# Redesigning a minibinder for an ArnR1-like winged helix protein

The target was an ArnR1-like winged helix-turn-helix domain-containing protein from the TACK group of archaea.

Target sequence: MTSEIFPNPIDISISERRSKLDILITVLKSIQGGMDKPTRIMYAANMSWNSTQKVFADLLRQELIYVTEEQGARRAKKRYHLTDKGMNVLDYFQGASSLLNA

Starting binder, 75 residues: SRRRRRLRRIKRLLEALKRKQRAALARRRAEGEGEEVEEMAAMVEIEIDDEFLSRYSIRELVQIAFTYLYYAILQ

Modelled complex:
């Protein structure tokens, strides 16, 4: 249960930032779980194609994921993978989350 | 106690994330200013000491950790 006894600007800002973070973490978790195809990740995260592309662009810009193209294919098939930074973000998120379930 | 162990773990987590946010803030200022830069600067100035930790519940401290994480990795 979230404490609401003392709301302040940090608490309000945390809530808004938390929603953005949750979306990125959901995608990173899907990739950690073995999904590397963009349409599989889109469905797992329950997102539209446009939203998925925006999230991928953000994750690529932040260097949390990287993309490869399937070798030997005449048309590129994109596959998405976690970087070391992406794995560290998940570790920090898991660490914080575990403190709620003590 | 279990609560004391949880507070020590979250203190270490918050300190690590604050260090990463401080590095991210320095990079963001070198590349330009933004609305989020002011918020990042305010958060970096917060001292993670026993008084701060006593002010919030574990759930609130985890929310603060998520905000530090957001700013430490997103530019």
């Amino acid at each position: 249960m979230t404490s609401e006894i003392f709301p302040n600007p940090i608490d309000i800002s945390i809530s808004e930032r938390r929603s953005k973070l949750d979306i990125l973490i959901t995608v990173l978790k899907s990739i950690q779980g073995g999904m590397d195809k963009p349409t599989r990740i889109m469905y797992a995260a329950n997102m539209s194609w446009n939203s998925t592309q925006k999230v991928f662009a953000d994750l690529l810009r932040q260097e949390l994921i990287y993309v490869t193209e399937e070798q030997g294919a005449r048309r590129a098939k994109k596959r998405y993978h976690l970087t070391d930074k992406g794995m560290n973000v998940l570790d920090y998120f898991q660490g914080a989350s575990s403190l709620l379930n003590a | 106690s279990r609560r004391r162990r949880r507070l020590r773990r979250i203190k270490r987590l918050l300190e690590a994330l604050k260090r990463k946010q401080r590095a991210a803030l320095a990079r963001r200022r070198a590349e330009g200013e933004g609305e989020e830069v002011e918020e990042m600067a305010a958060m970096v100035e917060i001292e993670i000491d026993d008084e701060f930790l006593s002010r919030y519940s574990i759930r609130e401290l985890v929310q603060i950790a998520f905000t530090y994480l957001y700013y430490a990795i997103l530019q």

The site was mostly helical. Binder helix 1 lay along the target's Tyr92, Ala96 and Leu99, while helix 4 covered a hydrophobic surface that included Leu21, Val89, Phe93 and Leu100. Beside that surface, the target presented a positively charged patch of Arg17, Arg18 and Lys20.

Each mutant was built from the running best, initially the starting binder. All structures and effects on binding were computed predictions, not measurements.

## 1. Arg9 to Trp

Changing Arg9 to Trp yielded a looser predicted binder, and the starting design stayed. In helix 1, arginine had rested against the target's Leu99. Tryptophan kept that contact and spread onto Gly95 and Ala96. Covering more surface did not help, which suggests that a flexible, polar side chain suits this position better than a bulky ring.

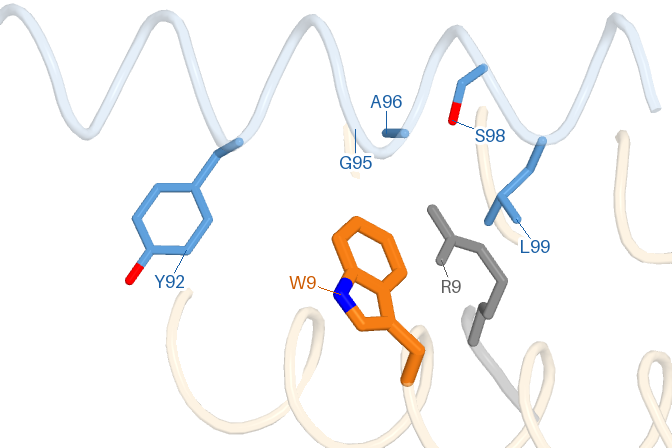
Binder Arg9 to Trp, with the old side chain in gray, the new one in orange and target residues, including Gly95, Ala96 and Leu99, in blue. These views use one predicted model apiece and draw its polar contacts as dashes; the text follows the consensus of the predictions, so the two can differ.

## 2. Tyr70 to Glu

The predicted effect of Tyr70 to Glu on binding was neutral, so tyrosine remained. Its ring, on helix 4, had lain against the target's Arg17 and Lys20. Glutamate touched Arg17 and Leu21 and formed a salt bridge with Arg18, which also gained hydrogen bonds from the binder's Thr67 and Gln63 backbone. These polar gains may simply have offset the loss of the ring.

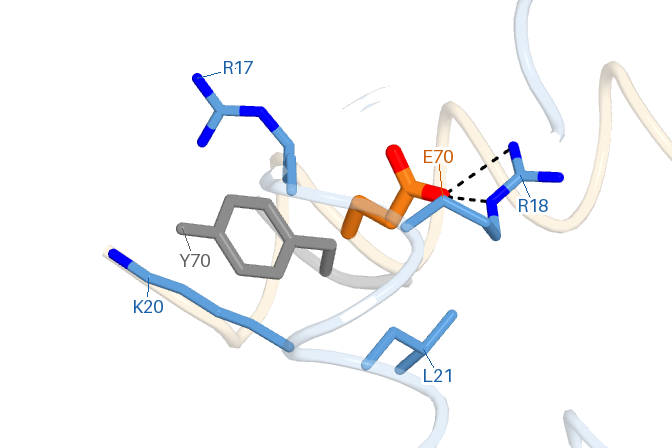
Binder Tyr70 to Glu beside target Arg17, Arg18, Lys20 and Leu21.

## 3. Glu36 to His

The binder bearing Glu36 to His outperformed the running best in predicted binding and replaced it. This loop residue traded a salt bridge with the target's Arg17 for a hydrogen bond to the same residue. The contacts alone do not explain the gain, although the binder's Glu39 already paired with Arg17 and may have made another negative charge unnecessary.

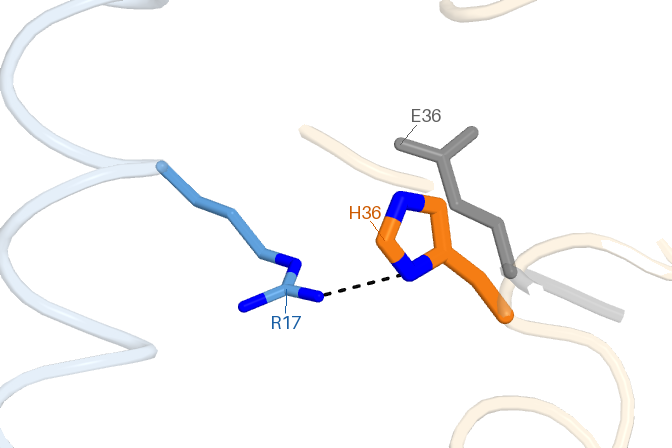
Binder Glu36 to His beside target Arg17.

## 4. Gln63 to Glu

As for Gln63 to Glu, the binder ended up binding better in the prediction, and the change was carried forward. In the running best, this helix 4 glutamine had hydrogen-bonded to the target's Arg18. Glutamate turned that link into a salt bridge, probably helping because it supplied a complementary charge with almost no alteration in shape.

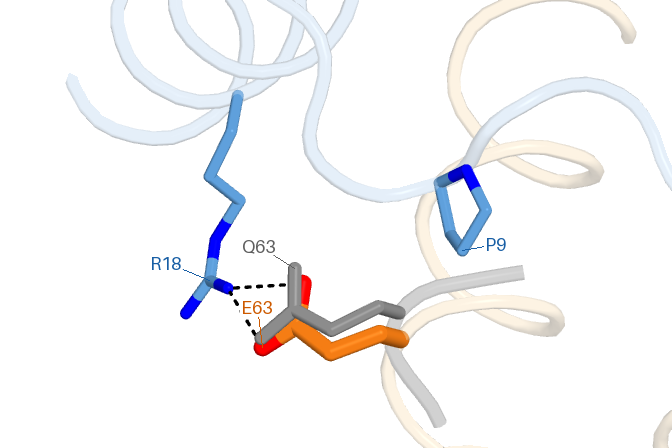
Binder Gln63 to Glu with target Pro9 and Arg18.

## 5. Ile64 to Val

Ile64 to Val gave a binder expected to hold the target more loosely, and it was set aside. Isoleucine had reached from helix 4 to the target's Phe6, whereas the shorter valine only grazed Pro9. The binder's Met43 and Ile46 also lost touch with Phe6, and its Gln75 lost a backbone hydrogen bond to target Gln62. Trimming the side chain may have unsettled a small hydrophobic cluster.

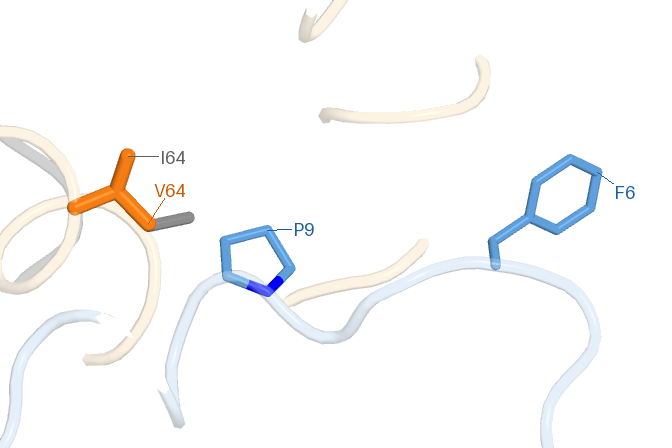
Binder Ile64 to Val near target Phe6 and Pro9.

## 6. Arg6 to Lys and Leu13 to Ile

Together, Arg6 to Lys and Leu13 to Ile had a positive effect on computed binding, and both helix 1 changes entered the running best. Lysine kept arginine's hydrogen bond to the target's Leu99 backbone, added one to the Asn101 backbone and leaned on Leu99 instead of Ala102. Isoleucine retained leucine's contact with target Ala96 but gave up Tyr92.

Elsewhere, binder Ile58 met target Leu99, binder Phe66 swapped target Ala96 for Ser97, and binder Met43 and Ile64 left target Phe6. Better anchoring of the target's tail is a plausible explanation, but neither change was tested alone.

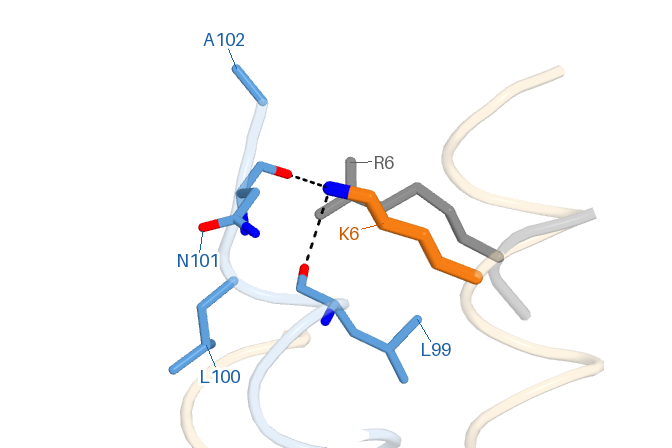
Binder Arg6 to Lys beside target Leu99, Leu100, Asn101 and Ala102.

## 7. Ile73 to Val

The mutant carrying Ile73 to Val fell short of the running best in modelled binding and was dropped. At the end of helix 4, isoleucine had nestled against the target's Val89. Valine touched Leu64 instead, and the binder's Gln75 came away from target Gln62. The longer side chain seems to have seated this end of the helix better.

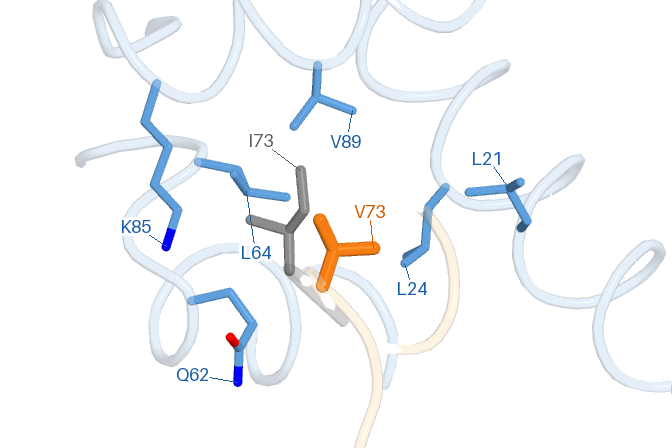
Binder Ile73 to Val among target residues including Gln62, Leu64 and Val89.

## 8. Leu17 to Phe

With Leu17 to Phe, predicted binding ended up far worse, so leucine stayed. Both side chains met the target's Tyr92 from helix 1, but with phenylalanine the binder shifted on the target. Binder Leu69 lost target Phe93, binder Phe66 lost Ser97, and binder Lys6 exchanged its hydrogen bond to the Asn101 backbone for one to Ala102. The rigid ring probably could not fit without displacing the surrounding interface.

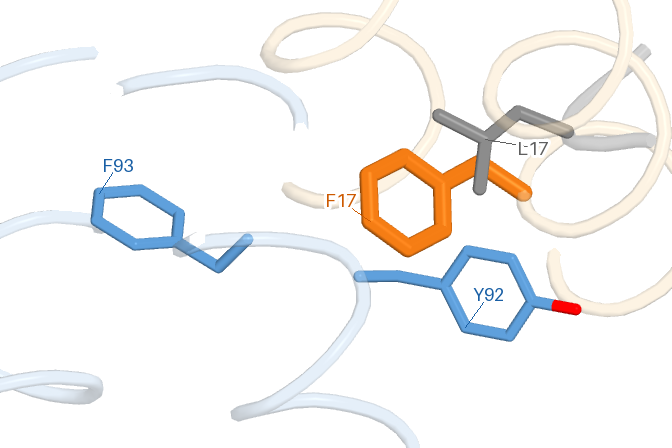
Binder Leu17 to Phe with target Tyr92 and Phe93.

## 9. Arg2 to Glu and Ala72 to Trp

Applying Arg2 to Glu and Ala72 to Trp produced a weaker predicted binder, and neither was kept. In helix 1, arginine had just brushed the target's Ala102, and glutamate found no lasting partner. In helix 4, alanine had made no consistent contact, while tryptophan reached target Lys85, Val89 and Tyr92. Crowding by the ring or the charge reversal could have been responsible.

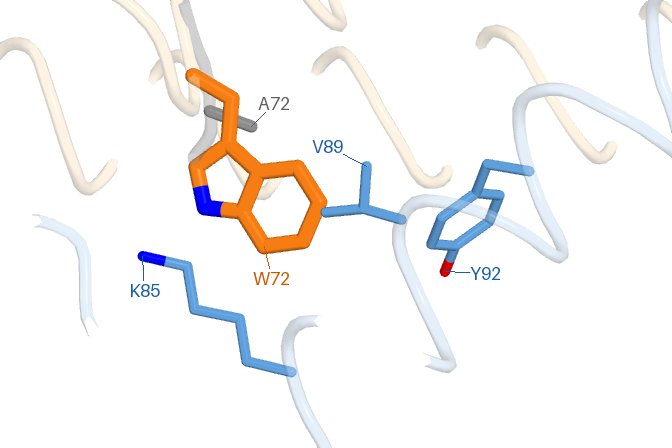
Binder Ala72 to Trp facing target Lys85, Val89 and Tyr92.

## 10. Thr67 to Tyr

The computed effect of Thr67 to Tyr was neutral, leaving the running best in place. Threonine, on helix 4, had scarcely reached the target's Arg17. Tyrosine extended to Phe6, Pro7 and Ile12 near the target's N-terminus, and the binder's Ala42 and Met43 also met that segment. These extra contacts apparently contributed little.

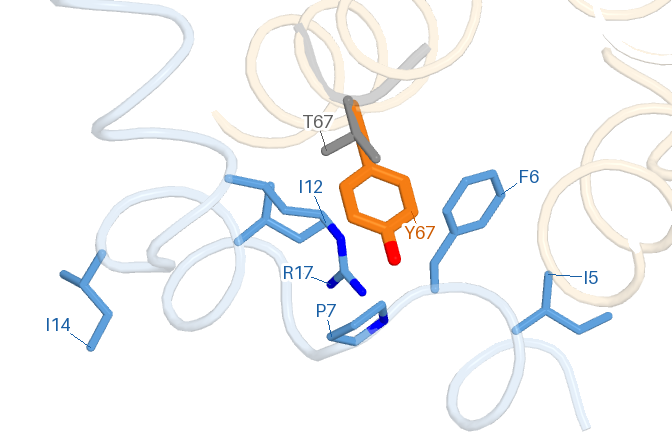
Binder Thr67 to Tyr with target residues including Phe6, Pro7, Ile12 and Arg17.

## 11. Lys6 to Phe

The binder bearing Lys6 to Phe was predicted to underperform the running best and was discarded. Lysine had touched the target's Leu99 and hydrogen-bonded to the backbone of Leu99 and Asn101. Phenylalanine, whose side chain cannot donate such bonds, merely rested on Ala102. Losing those polar links likely explains the decline, perhaps along with binder Ile58 parting from Leu99.

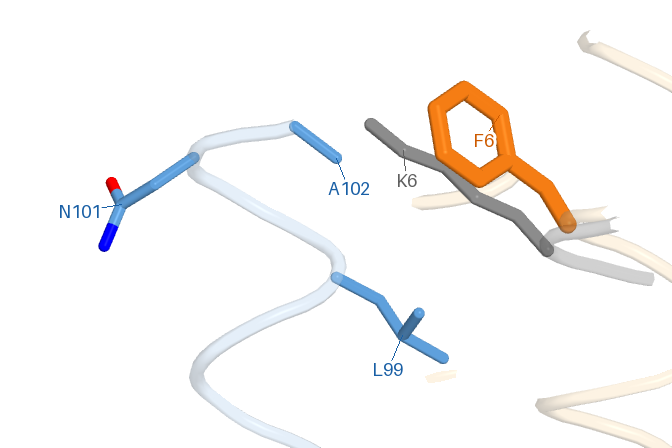
Binder Lys6 to Phe beside target Leu99, Asn101 and Ala102.

## 12. Phe66 to Lys

As for Phe66 to Lys, modelled binding came out worse, and phenylalanine was retained. From the middle of helix 4, its ring had sat among the target's Arg18, Leu21, Phe93 and Ser97. Lysine still reached all but Ser97. However, it put a positive charge among hydrophobic residues and next to an arginine, which was probably costly on both counts.

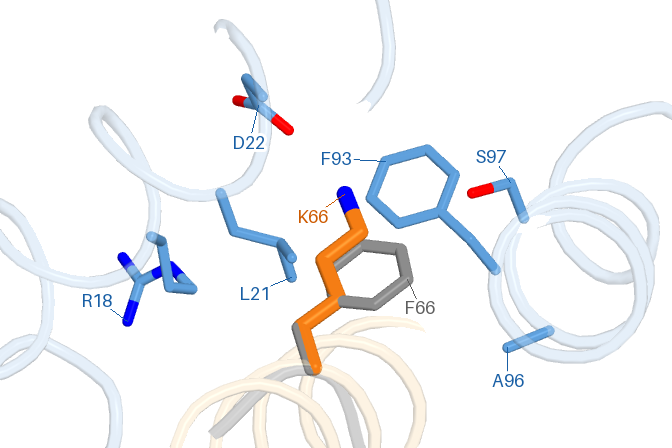
Binder Phe66 to Lys among target residues including Arg18, Leu21, Phe93 and Ser97.

## 13. Arg9 to Glu and Glu38 to Ala

Arg9 to Glu with Glu38 to Ala yielded a binder predicted to equal the running best, and the pair was not adopted. Glutamate at position 9 lost arginine's hydrogen bond to target Ser98 but stayed against Leu99. Position 38, in helix 2, had no stable target contact either way. Unless the changes cancelled out, neither that hydrogen bond nor the positive charge mattered much.

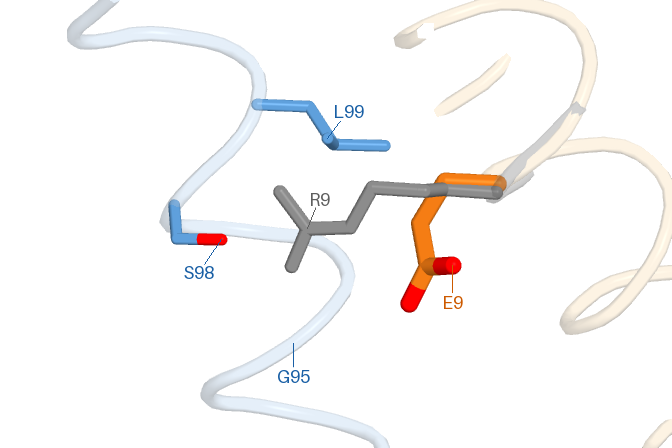
Binder Arg9 to Glu near target Gly95, Ser98 and Leu99.

## 14. Tyr71 to Phe and Leu74 to Ser

The joint effect of Tyr71 to Phe and Leu74 to Ser on predicted binding was neutral, and neither went forward. Without its hydroxyl, the helix 4 ring lost a hydrogen bond to the target's Arg17 but still lay against it. In the closing loop, serine skimmed target Gln62 as leucine had. The lost bond may have been dispensable, or balanced by new ones from binder Lys20 to target Asn88 and binder Tyr56 to the target's Pro7 backbone.

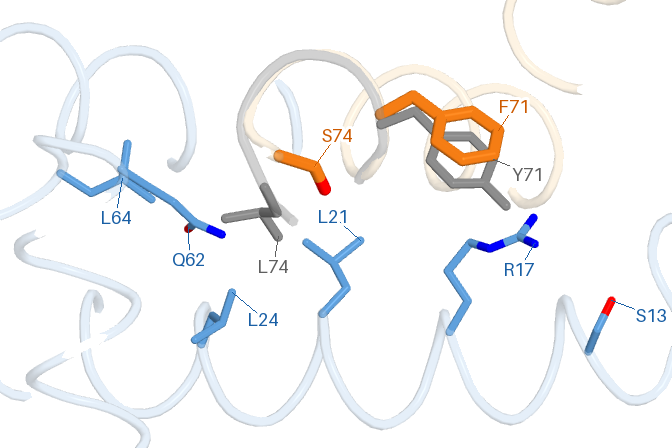
Binder Tyr71 to Phe and Leu74 to Ser with target residues including Arg17, Leu24 and Gln62.

## 15. Ala65 to Val

The mutant with Ala65 to Val performed like the running best in the prediction, so alanine stayed. Valine firmed up a marginal contact between helix 4 and the target's Ala96. Binder Phe66 also moved from target Ser97 to Ala96, and binder Ile13 reached Tyr92. There seemed to be room for a slightly larger side chain, but little reward for it.

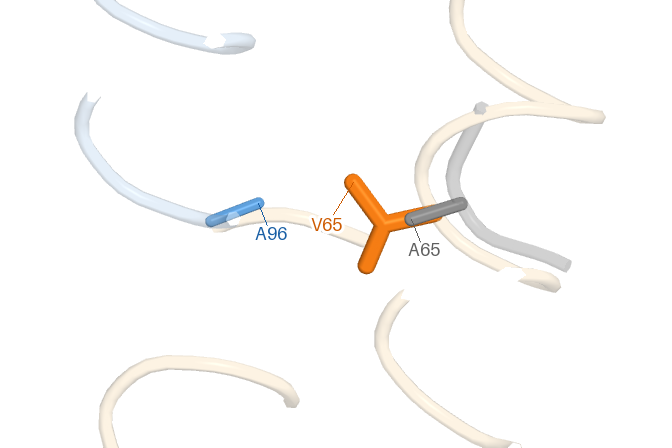
Binder Ala65 to Val beside target Ala96.

## 16. Leu74 to Tyr

After Leu74 to Tyr, the binder was expected to bind about as well as before, and the change was not kept. Leucine had made only glancing contact with the target's Gln62, while tyrosine lay across Leu24, Asp58 and Gln62. The neighbouring binder Gln75 lost its own contact with Gln62, so the ring may partly have replaced an existing interaction.

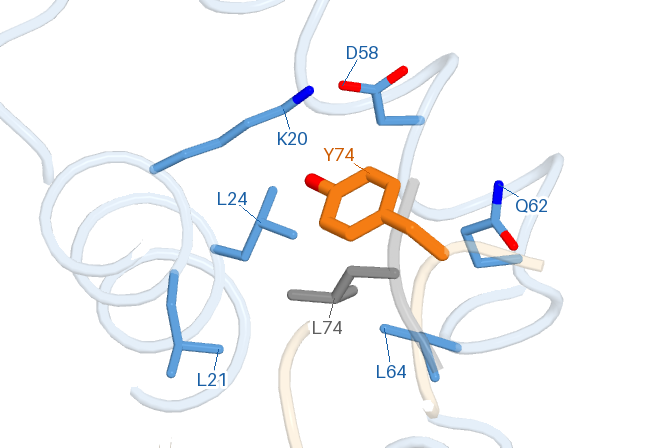
Binder Leu74 to Tyr with target residues including Leu24, Asp58 and Gln62.

## The final design and what the target favors

The overall best was mutant 6, carrying Arg6 to Lys, Leu13 to Ile, Glu36 to His and Gln63 to Glu. Its predicted binding was far better than the starting binder's, and its interface was modelled with confidence.

Final sequence: SRRRRKLRRIKRILEALKRKQRAALARRRAEGEGEHVEEMAAMVEIEIDDEFLSRYSIRELVEIAFTYLYYAILQ

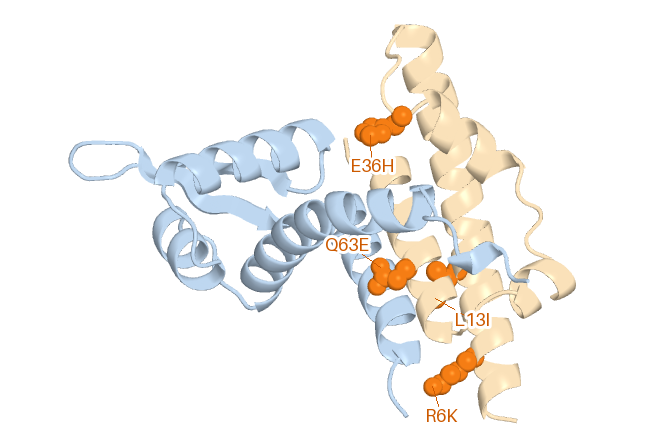
The final complex, with the target in pale blue, the binder in pale orange and side chains that differ from the start as orange spheres.

The predictions favored a closely fitted hydrophobic core. The binder's Phe66 and Leu69 covered target Leu21 and Phe93, its Val62 met Ala96 and Leu100, its Ile73 reached Val89, and its Leu17 sat against Tyr92. The changes to avoid were a larger ring at binder position 17 above all, a positive charge at 66, and shortening isoleucine to valine at 64 or 73.

Around that core, the predictions favored specific polar partners: glutamate at binder position 63 for target Arg18, and a hydrogen bond donor at 6 for the backbone of the target's tail, best seen with Lys6 alongside Ile13. Binder Glu39 paired with target Arg17, while histidine was preferred to glutamate at 36, although it had no steady target contact in the final complex. Extra aromatic surface went unrewarded: new rings were neutral at binder positions 67 and 74, and unfavorable at 6, at 9 and, together with Arg2 to Glu, at 72.